The target is an MbtH-like domain-containing protein from Gemmatimonadota.

Target sequence: MSREANIGFQAKSPSGDEGYVIMLFPPDADGTVRYREWPCDQDPELPGHDRQARADELVRRVEEWRRAGWKFTESPIRITHWLTEGR

Starting minibinder sequence: SEEEEKQERREDYHFDAFKFQFEINQAKGNLKAQEKLLLKFGKLIGVPKEEVKKEIEKLKSGEISADEAVQKIANIILKSFGIETIELPVFQ

This is the structural model for those sequences.
Amino acid sequence: MSREANIGFQAKSPSGDEGYVIMLFPPDADGTVRYREWPCDQDPELPGHDRQARADELVRRVEEWRRAGWKFTESPIRITHWLTEGR
Amino acid sequence: SEEEEKQERREDYHFDAFKFQFEINQAKGNLKAQEKLLLKFGKLIGVPKEEVKKEIEKLKSGEISADEAVQKIANIILKSFGIETIELPVFQ
Repeated sequence: MSREANIGFQAKSPSGDEGYVIMLFPPDADGTVRYREWPCDQDPELPGHDRQARADELVRRVEEWRRAGWKFTESPIRITHWLTEGR
Repeated sequence: SEEEEKQERREDYHFDAFKFQFEINQAKGNLKAQEKLLLKFGKLIGVPKEEVKKEIEKLKSGEISADEAVQKIANIILKSFGIETIELPVFQ
């Protein structure tokens, strides 16, 4: 049985002023999602930030980015599906 | 546990690889910049410079893509620790 894969993506504002590289790790048993976030304007040697959130909170954040016209390297529909499928 | 520690190390290396993959694809068309980024990445994660240079030569010859180079370098260190390898997405 394969373990569920991480999902990684970059989201960048329409102006390009703001952007993040994000990797989501599989949700834990209670639905908490650990993730790492790295602002795109930083030196890649610098560490990202360890964060966690509920899956529905992350879905809302992705939807807000989509609604605001942010550009994604991975389909926001695929990201939100991944978040809600019970990984 | 040892398995949990290996998984955490894998996640660390995977994320570092993904950051560098993003930066290296921003440098598409600039082999000198891509070479420098690959050397920085190898140094960051502890891969010997000689091993990184082997992948850089394959990139310069067209044998592998920049995405493949980052992935191969990350998997060198993962294999040395007996940790499951990673697979990076393909950037355009």

All structures and binding outcomes described here come from prediction, and none has been measured.

## Round 1: Q7M and F18S

What do Q7M and F18S do in the binder's first helix?

They are predicted to diminish binding greatly, so the starting design remains the parent, the design to beat. Q7 has no stable partner, whereas F18 rests on the target's strand residues G8, F9, V21 and M23. The variant cannot be placed reliably, probably because serine is too small and polar to cover that patch.

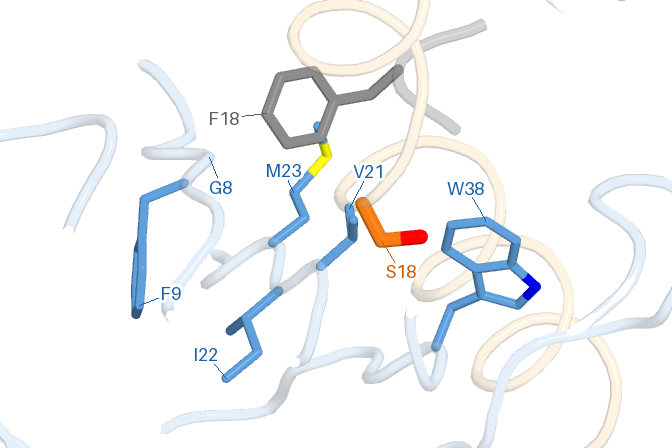
F18S overlaid on the parent's pose near target G8, F9, V21 and M23, with the old side chain gray, the new one orange and target residues blue. Only one of the repeated predictions is pictured each time, with dashes for its possible hydrogen bonds; the text goes by what most predictions agree on, which may be fewer bonds.

## Round 2: D12E and F20Y

How does the same helix take D12E and F20Y?

Computed binding goes up, and both mutations are carried forward. Position 12 gives up its salt bridge to target R36, and the ring at 20 keeps target P44 but leaves E45. The binder also shifts: E11 trades target F25 and R34 for a hydrogen bond to N6, H14 leaves target M23, and F15 and F18 reach target I22 and Q10, respectively. The gain may come from this new seating.

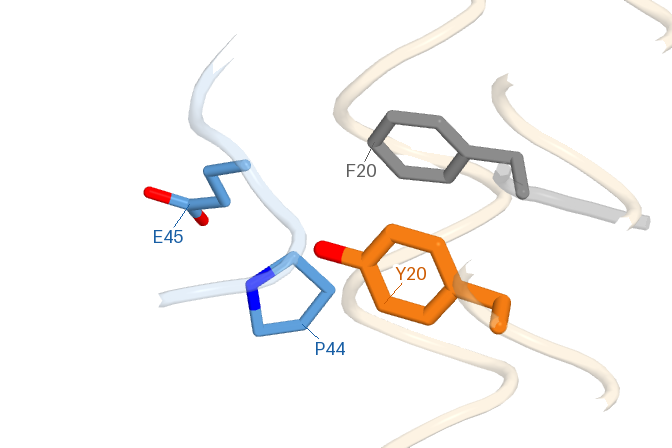
F20Y beside target P44 and E45.

## Round 3: F15S and Y20I

What happens when F15S and Y20I replace two of the helix's rings?

The variant is expected to be a much weaker binder, and no dependable complex emerges. The parent's F15 sits among target V21, I22, M23, R36, E37 and W38, while Y20 lies against target P44. Serine would probably leave the first site unfilled, though either mutation could be responsible.

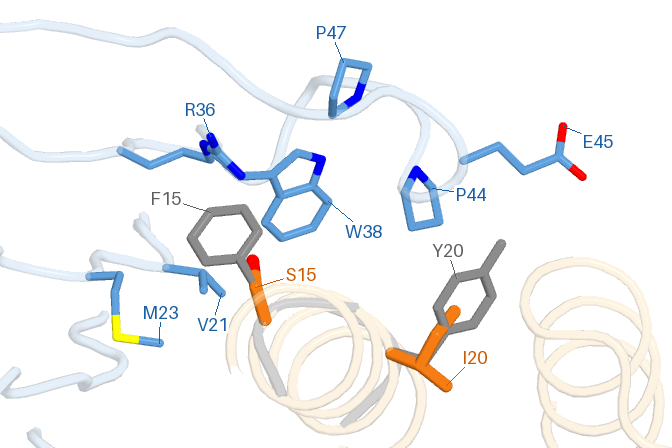
F15S and Y20I overlaid on the parent's pose, with target M23, R36, W38 and P44.

## Round 4: F15I and P89L

How does F15I fare together with P89L in the binder's tail loop?

The pair is computed to be highly unfavorable, leaving the binder's position uncertain. Isoleucine is hydrophobic, but its branched shape may not fill the space where F15 meets the target's strands. P89 touches target T73 in the parent, so the tail mutation could share the blame.

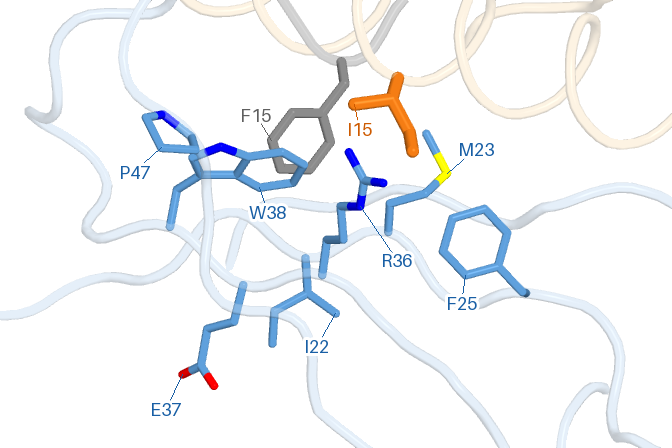
F15I among target I22, M23, R36 and W38.

## Round 5: Y20V

What does Y20V do on its own?

Computed binding goes down sharply, with no reliable placement on the target. Y20's contact with target P44 looks modest, yet this single mutation shows that the position matters. Aromatic rings stack well on proline, and valine may be too short to reach; it also suits a helix poorly.

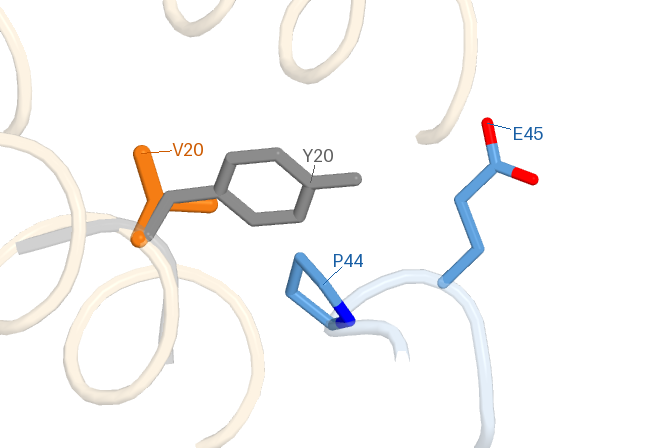
Y20V overlaid on the parent's pose near target P44 and E45.

## Round 6: F22H and F91Y

What comes of F22H in the first helix and F91Y in the tail?

Together they are predicted to diminish binding severely. F22 spans target Q10, K12, G19, V21, W38 and C40, but histidine keeps only W38 and C40. F91 lies across target Q10 to K12 and K71 to T73, but tyrosine keeps only Q10 and T73. Binder Q26 and Q92 also lose hydrogen bonds to the target's backbone. A more polar ring seems to fit poorly at one or both sites.

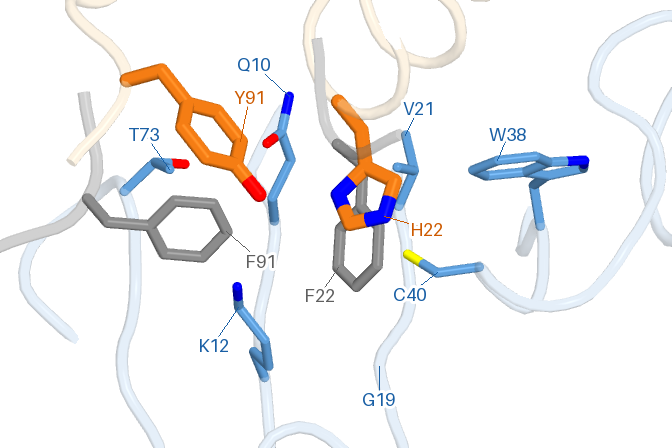
F22H and F91Y with target Q10, W38, C40 and T73.

## Round 7: K40R

What is the effect of K40R in the binder's second helix?

Computed binding stays about level, and the parent is kept. K40 has no lasting contact in this parent, and arginine only grazes target E45. Binder H14 regains target M23, but with no clear benefit.

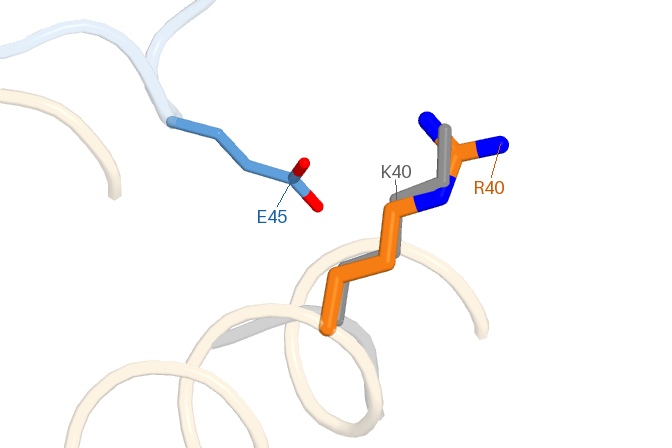
K40R near target E45.

## Round 8: E11K and Q92F

How do E11K in the first helix and Q92F at the binder's tip play out?

This variant is expected to be a weaker binder. K11 leans on target N6 without E11's hydrogen bond, though binder E12 gains a salt bridge to target R36. Position 92 loses its backbone hydrogen bond with target F72. Its new ring covers target K12, K71, F72 and T73, while binder F91 lets go of the first three, suggesting that the rings compete for one surface.

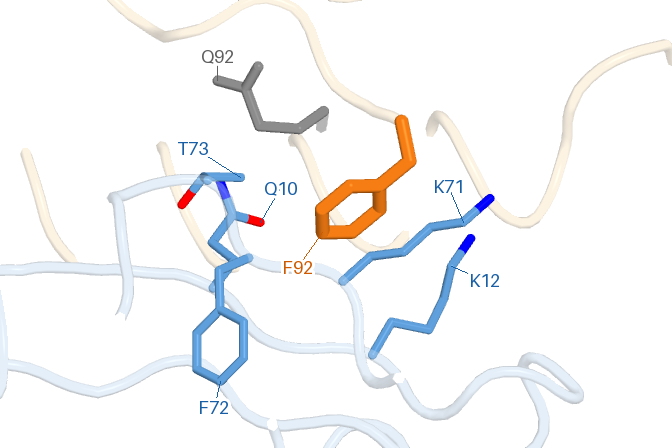
Q92F near target K12, K71, F72 and T73, with the old binder overlaid on the new pose.

## Round 9: F18Y and K19M

What follows from the neighboring helix mutations F18Y and K19M?

Computed binding falls steeply, and the model settles on no trustworthy arrangement. The parent's K19 lies along target V21, W38 and P44 and hydrogen-bonds to the backbone of P44 and L46. Methionine has no amino group to make those bonds, while tyrosine brings a hydroxyl to F18's site on target G8, Q10 and V21. Either could explain the loss.

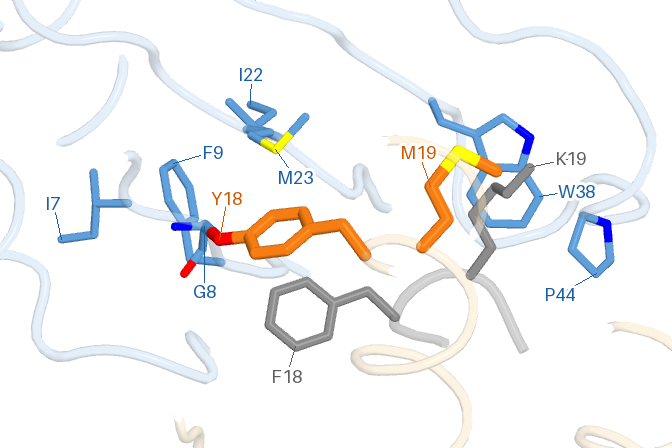
K19M and F18Y with target G8, F9, W38 and P44.

## Round 10: F22Y and V90Y

Where do two new tyrosines, F22Y and V90Y, leave the binder?

They are computed to be unfavorable. Y22 covers the same residues as F22 but loses the backbone hydrogen bond to target Q10. In the tail, position 90 only brushes target F72 and T73 either way. The lost bond may outweigh the contacts that binder H14 and F18 gain with target M23.

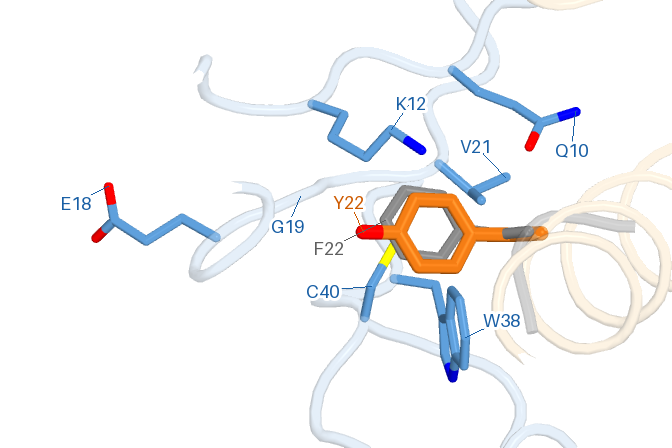
F22Y among target Q10, K12, V21, W38 and C40.

## Round 11: F15I and F91T

What if F15I is paired with F91T?

A far weaker binder is expected, with no well-defined position on the target. The helix loses the ring that meets target M23 and W38, and the tail loses the one that meets target K12 and F72. Smaller branched side chains probably cover less, although F15I is again not tested alone.

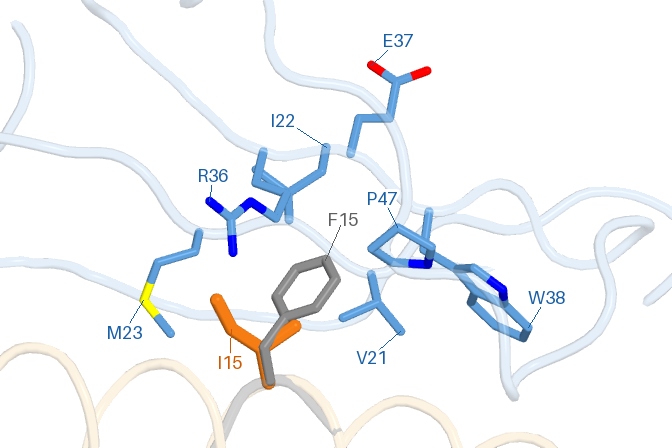
F15I overlaid on the parent's pose, with target V21, M23, R36 and W38.

## Round 12: E11L and K40R

How does K40R behave alongside E11L?

The combination is predicted to boost binding and becomes the parent. L11 exchanges glutamate's hydrogen bond to target N6 for hydrophobic contact with M23 and F25. R40 now forms salt bridges with target D43 and E45, and binder E12 forms one with target R36. Since K40R alone changes little, leucine likely makes the difference, by itself or together with arginine.

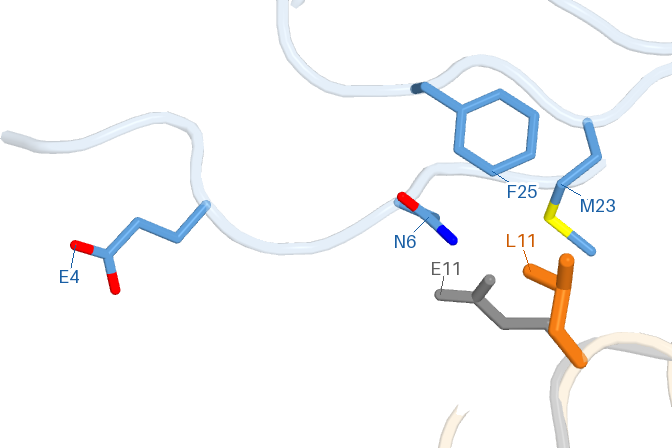
E11L beside target N6, M23 and F25.

## Round 13: F18M

What does F18M do in the middle of the first helix?

It is computed to be favorable and is carried forward. Methionine keeps the ring's contacts with target G8, Q10 and V21, and adds F9 and a backbone hydrogen bond to Q10. Its flexible chain may follow the strand more closely than a rigid ring can.

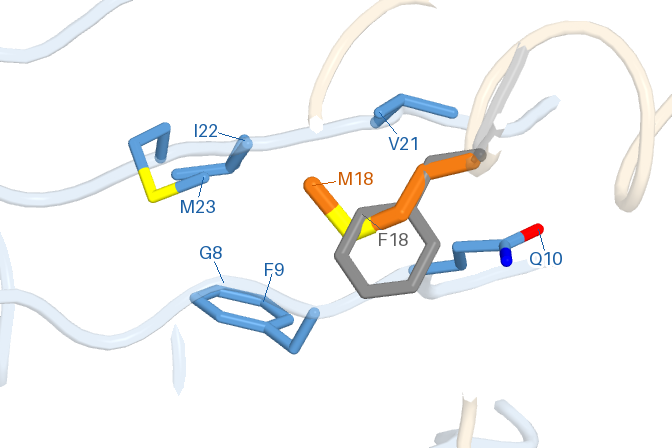
F18M against target G8, F9, Q10 and V21.

## Round 14: F22L and F91A

How does the binder respond to F22L and F91A?

Computed binding goes down by a wide margin. Of F22's broad site, leucine reaches only target C40, and A91 scarcely meets target T73. Binder L11 also loses target F25, and Q26 loses its hydrogen bond to target K12. Both replacements are nonpolar, so size and shape appear to matter at one or both positions.

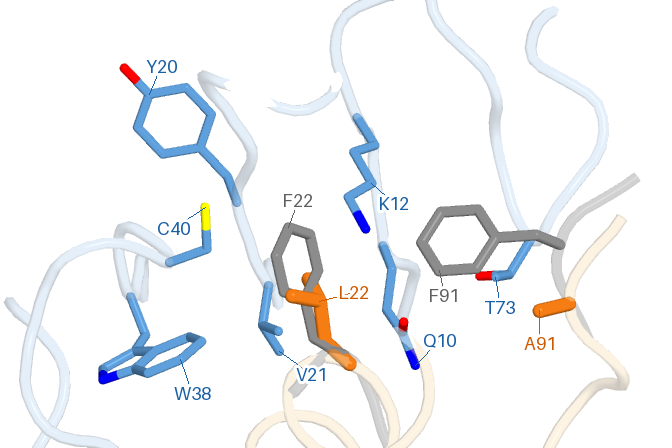
F22L and F91A with target Q10, K12, W38, C40 and T73.

## Round 15: L11R and E12M

What is the result of L11R and E12M, early in the first helix?

They are predicted to diminish binding heavily, and no convincing complex is found. Arginine puts a charge where L11 meets the target's nonpolar M23 and F25, and methionine cannot keep E12's salt bridge to target R36. Both are plausible costs.

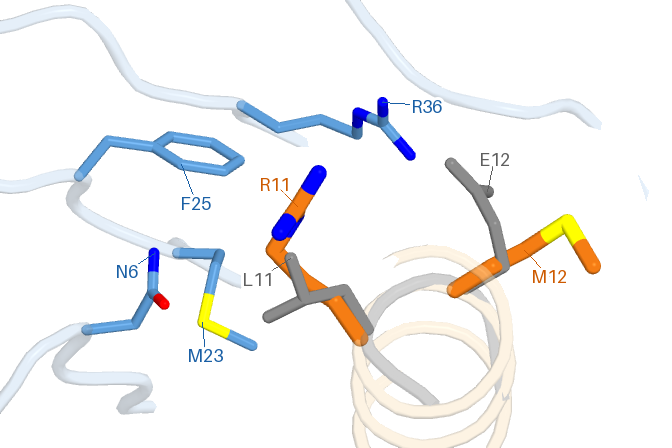
L11R and E12M overlaid on the parent's pose near target M23, F25 and R36.

## Round 16: K19G and Y20N

What do K19G and Y20N do where the helix faces a target loop?

The pair is computed to be strongly unfavorable, and the binder's placement becomes unclear. Glycine removes the side chain that bonds to the backbone of target P44 and L46, and asparagine removes the ring against P44. The hold on this loop is probably lost, and glycine may also loosen the helix.

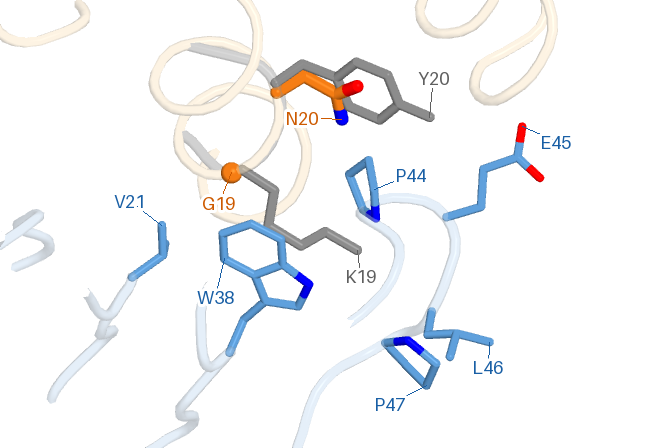
K19G and Y20N overlaid on the parent's pose, with target W38, P44 and L46.

## Round 17: M18N and Y20G

How does a helix carrying M18N and Y20G compare with the parent?

It is expected to make a much weaker binder, with no credible docked structure. Asparagine is shorter and more polar than the methionine lying on target G8 to Q10 and V21, and glycine offers target P44 no side chain. Given Y20V, losing that ring might be enough by itself.

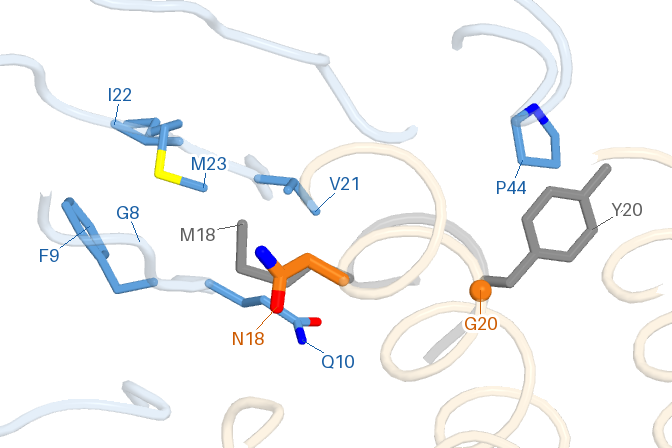
M18N and Y20G overlaid on the parent's pose near target G8, Q10, V21 and P44.

## Round 18: M18L

What changes with M18L?

Computed binding goes down, so methionine stays. Leucine retains target G8 and V21 and the backbone hydrogen bond to Q10, but no longer nestles against F9 and Q10. The two side chains are similar in size and both hydrophobic, which points to methionine's longer, unbranched shape.

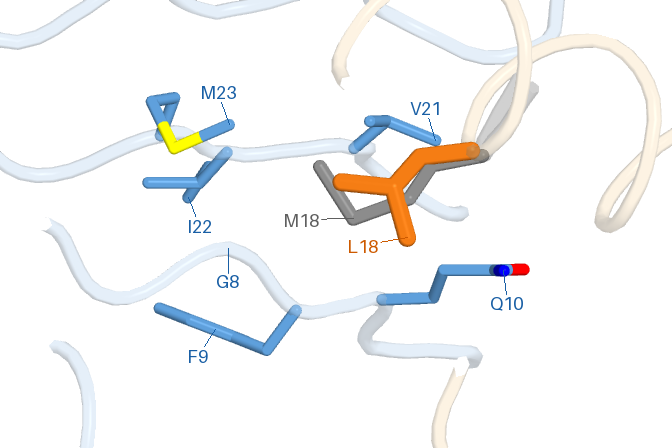
M18L against target G8, F9, Q10 and V21.

## The final design

Which design comes out ahead?

The round 13 design does, carrying E11L, D12E, F18M, F20Y and K40R. It is expected to be a far stronger binder than the start, and its interface is predicted with confidence.

Final sequence: SEEEEKQERRLEYHFDAMKYQFEINQAKGNLKAQEKLLLRFGKLIGVPKEEVKKEIEKLKSGEISADEAVQKIANIILKSFGIETIELPVFQ

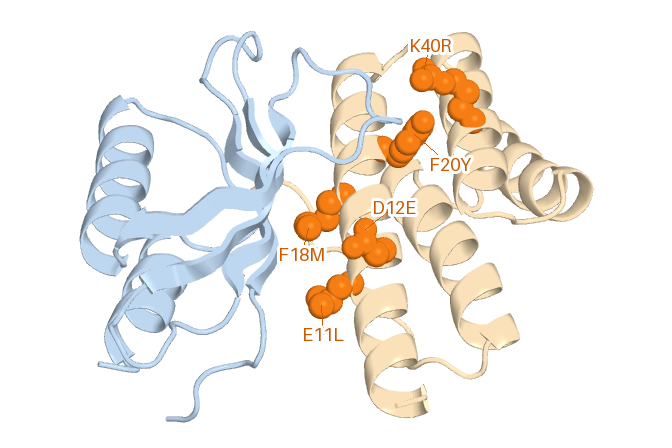
The whole final complex, with the target pale blue, the binder pale orange and side chains that differ from the start as orange spheres.

## What the predictions favor

What does this target want from a binder?

The predictions favor a helix that lays hydrophobic side chains across the target's strands: leucine at 11 on target M23 and F25, phenylalanines at 15 and 22 around target V21 and W38, and methionine at 18, ahead of phenylalanine or leucine, along target G8 to Q10. In the tail, they favor phenylalanine at 91, spanning target Q10 to K12 and K71 to T73.

The target's loop from D43 to L46 appears to suit a lysine at binder position 19 for backbone hydrogen bonds and an aromatic ring at 20 against its proline. Salt bridges from binder E12 to target R36, and from binder R40 to target D43 and E45, seem to play a supporting part.

The predictions argue against giving up the rings at 15, 20, 22 and 91, adding polarity at 18, 22 or 91, replacing lysine at 19, or placing a positive charge at 11 or a competing ring at 92. Most of these warnings rest on paired mutations, so the firmest are the two tested alone: avoid valine at 20, and keep methionine rather than leucine at 18.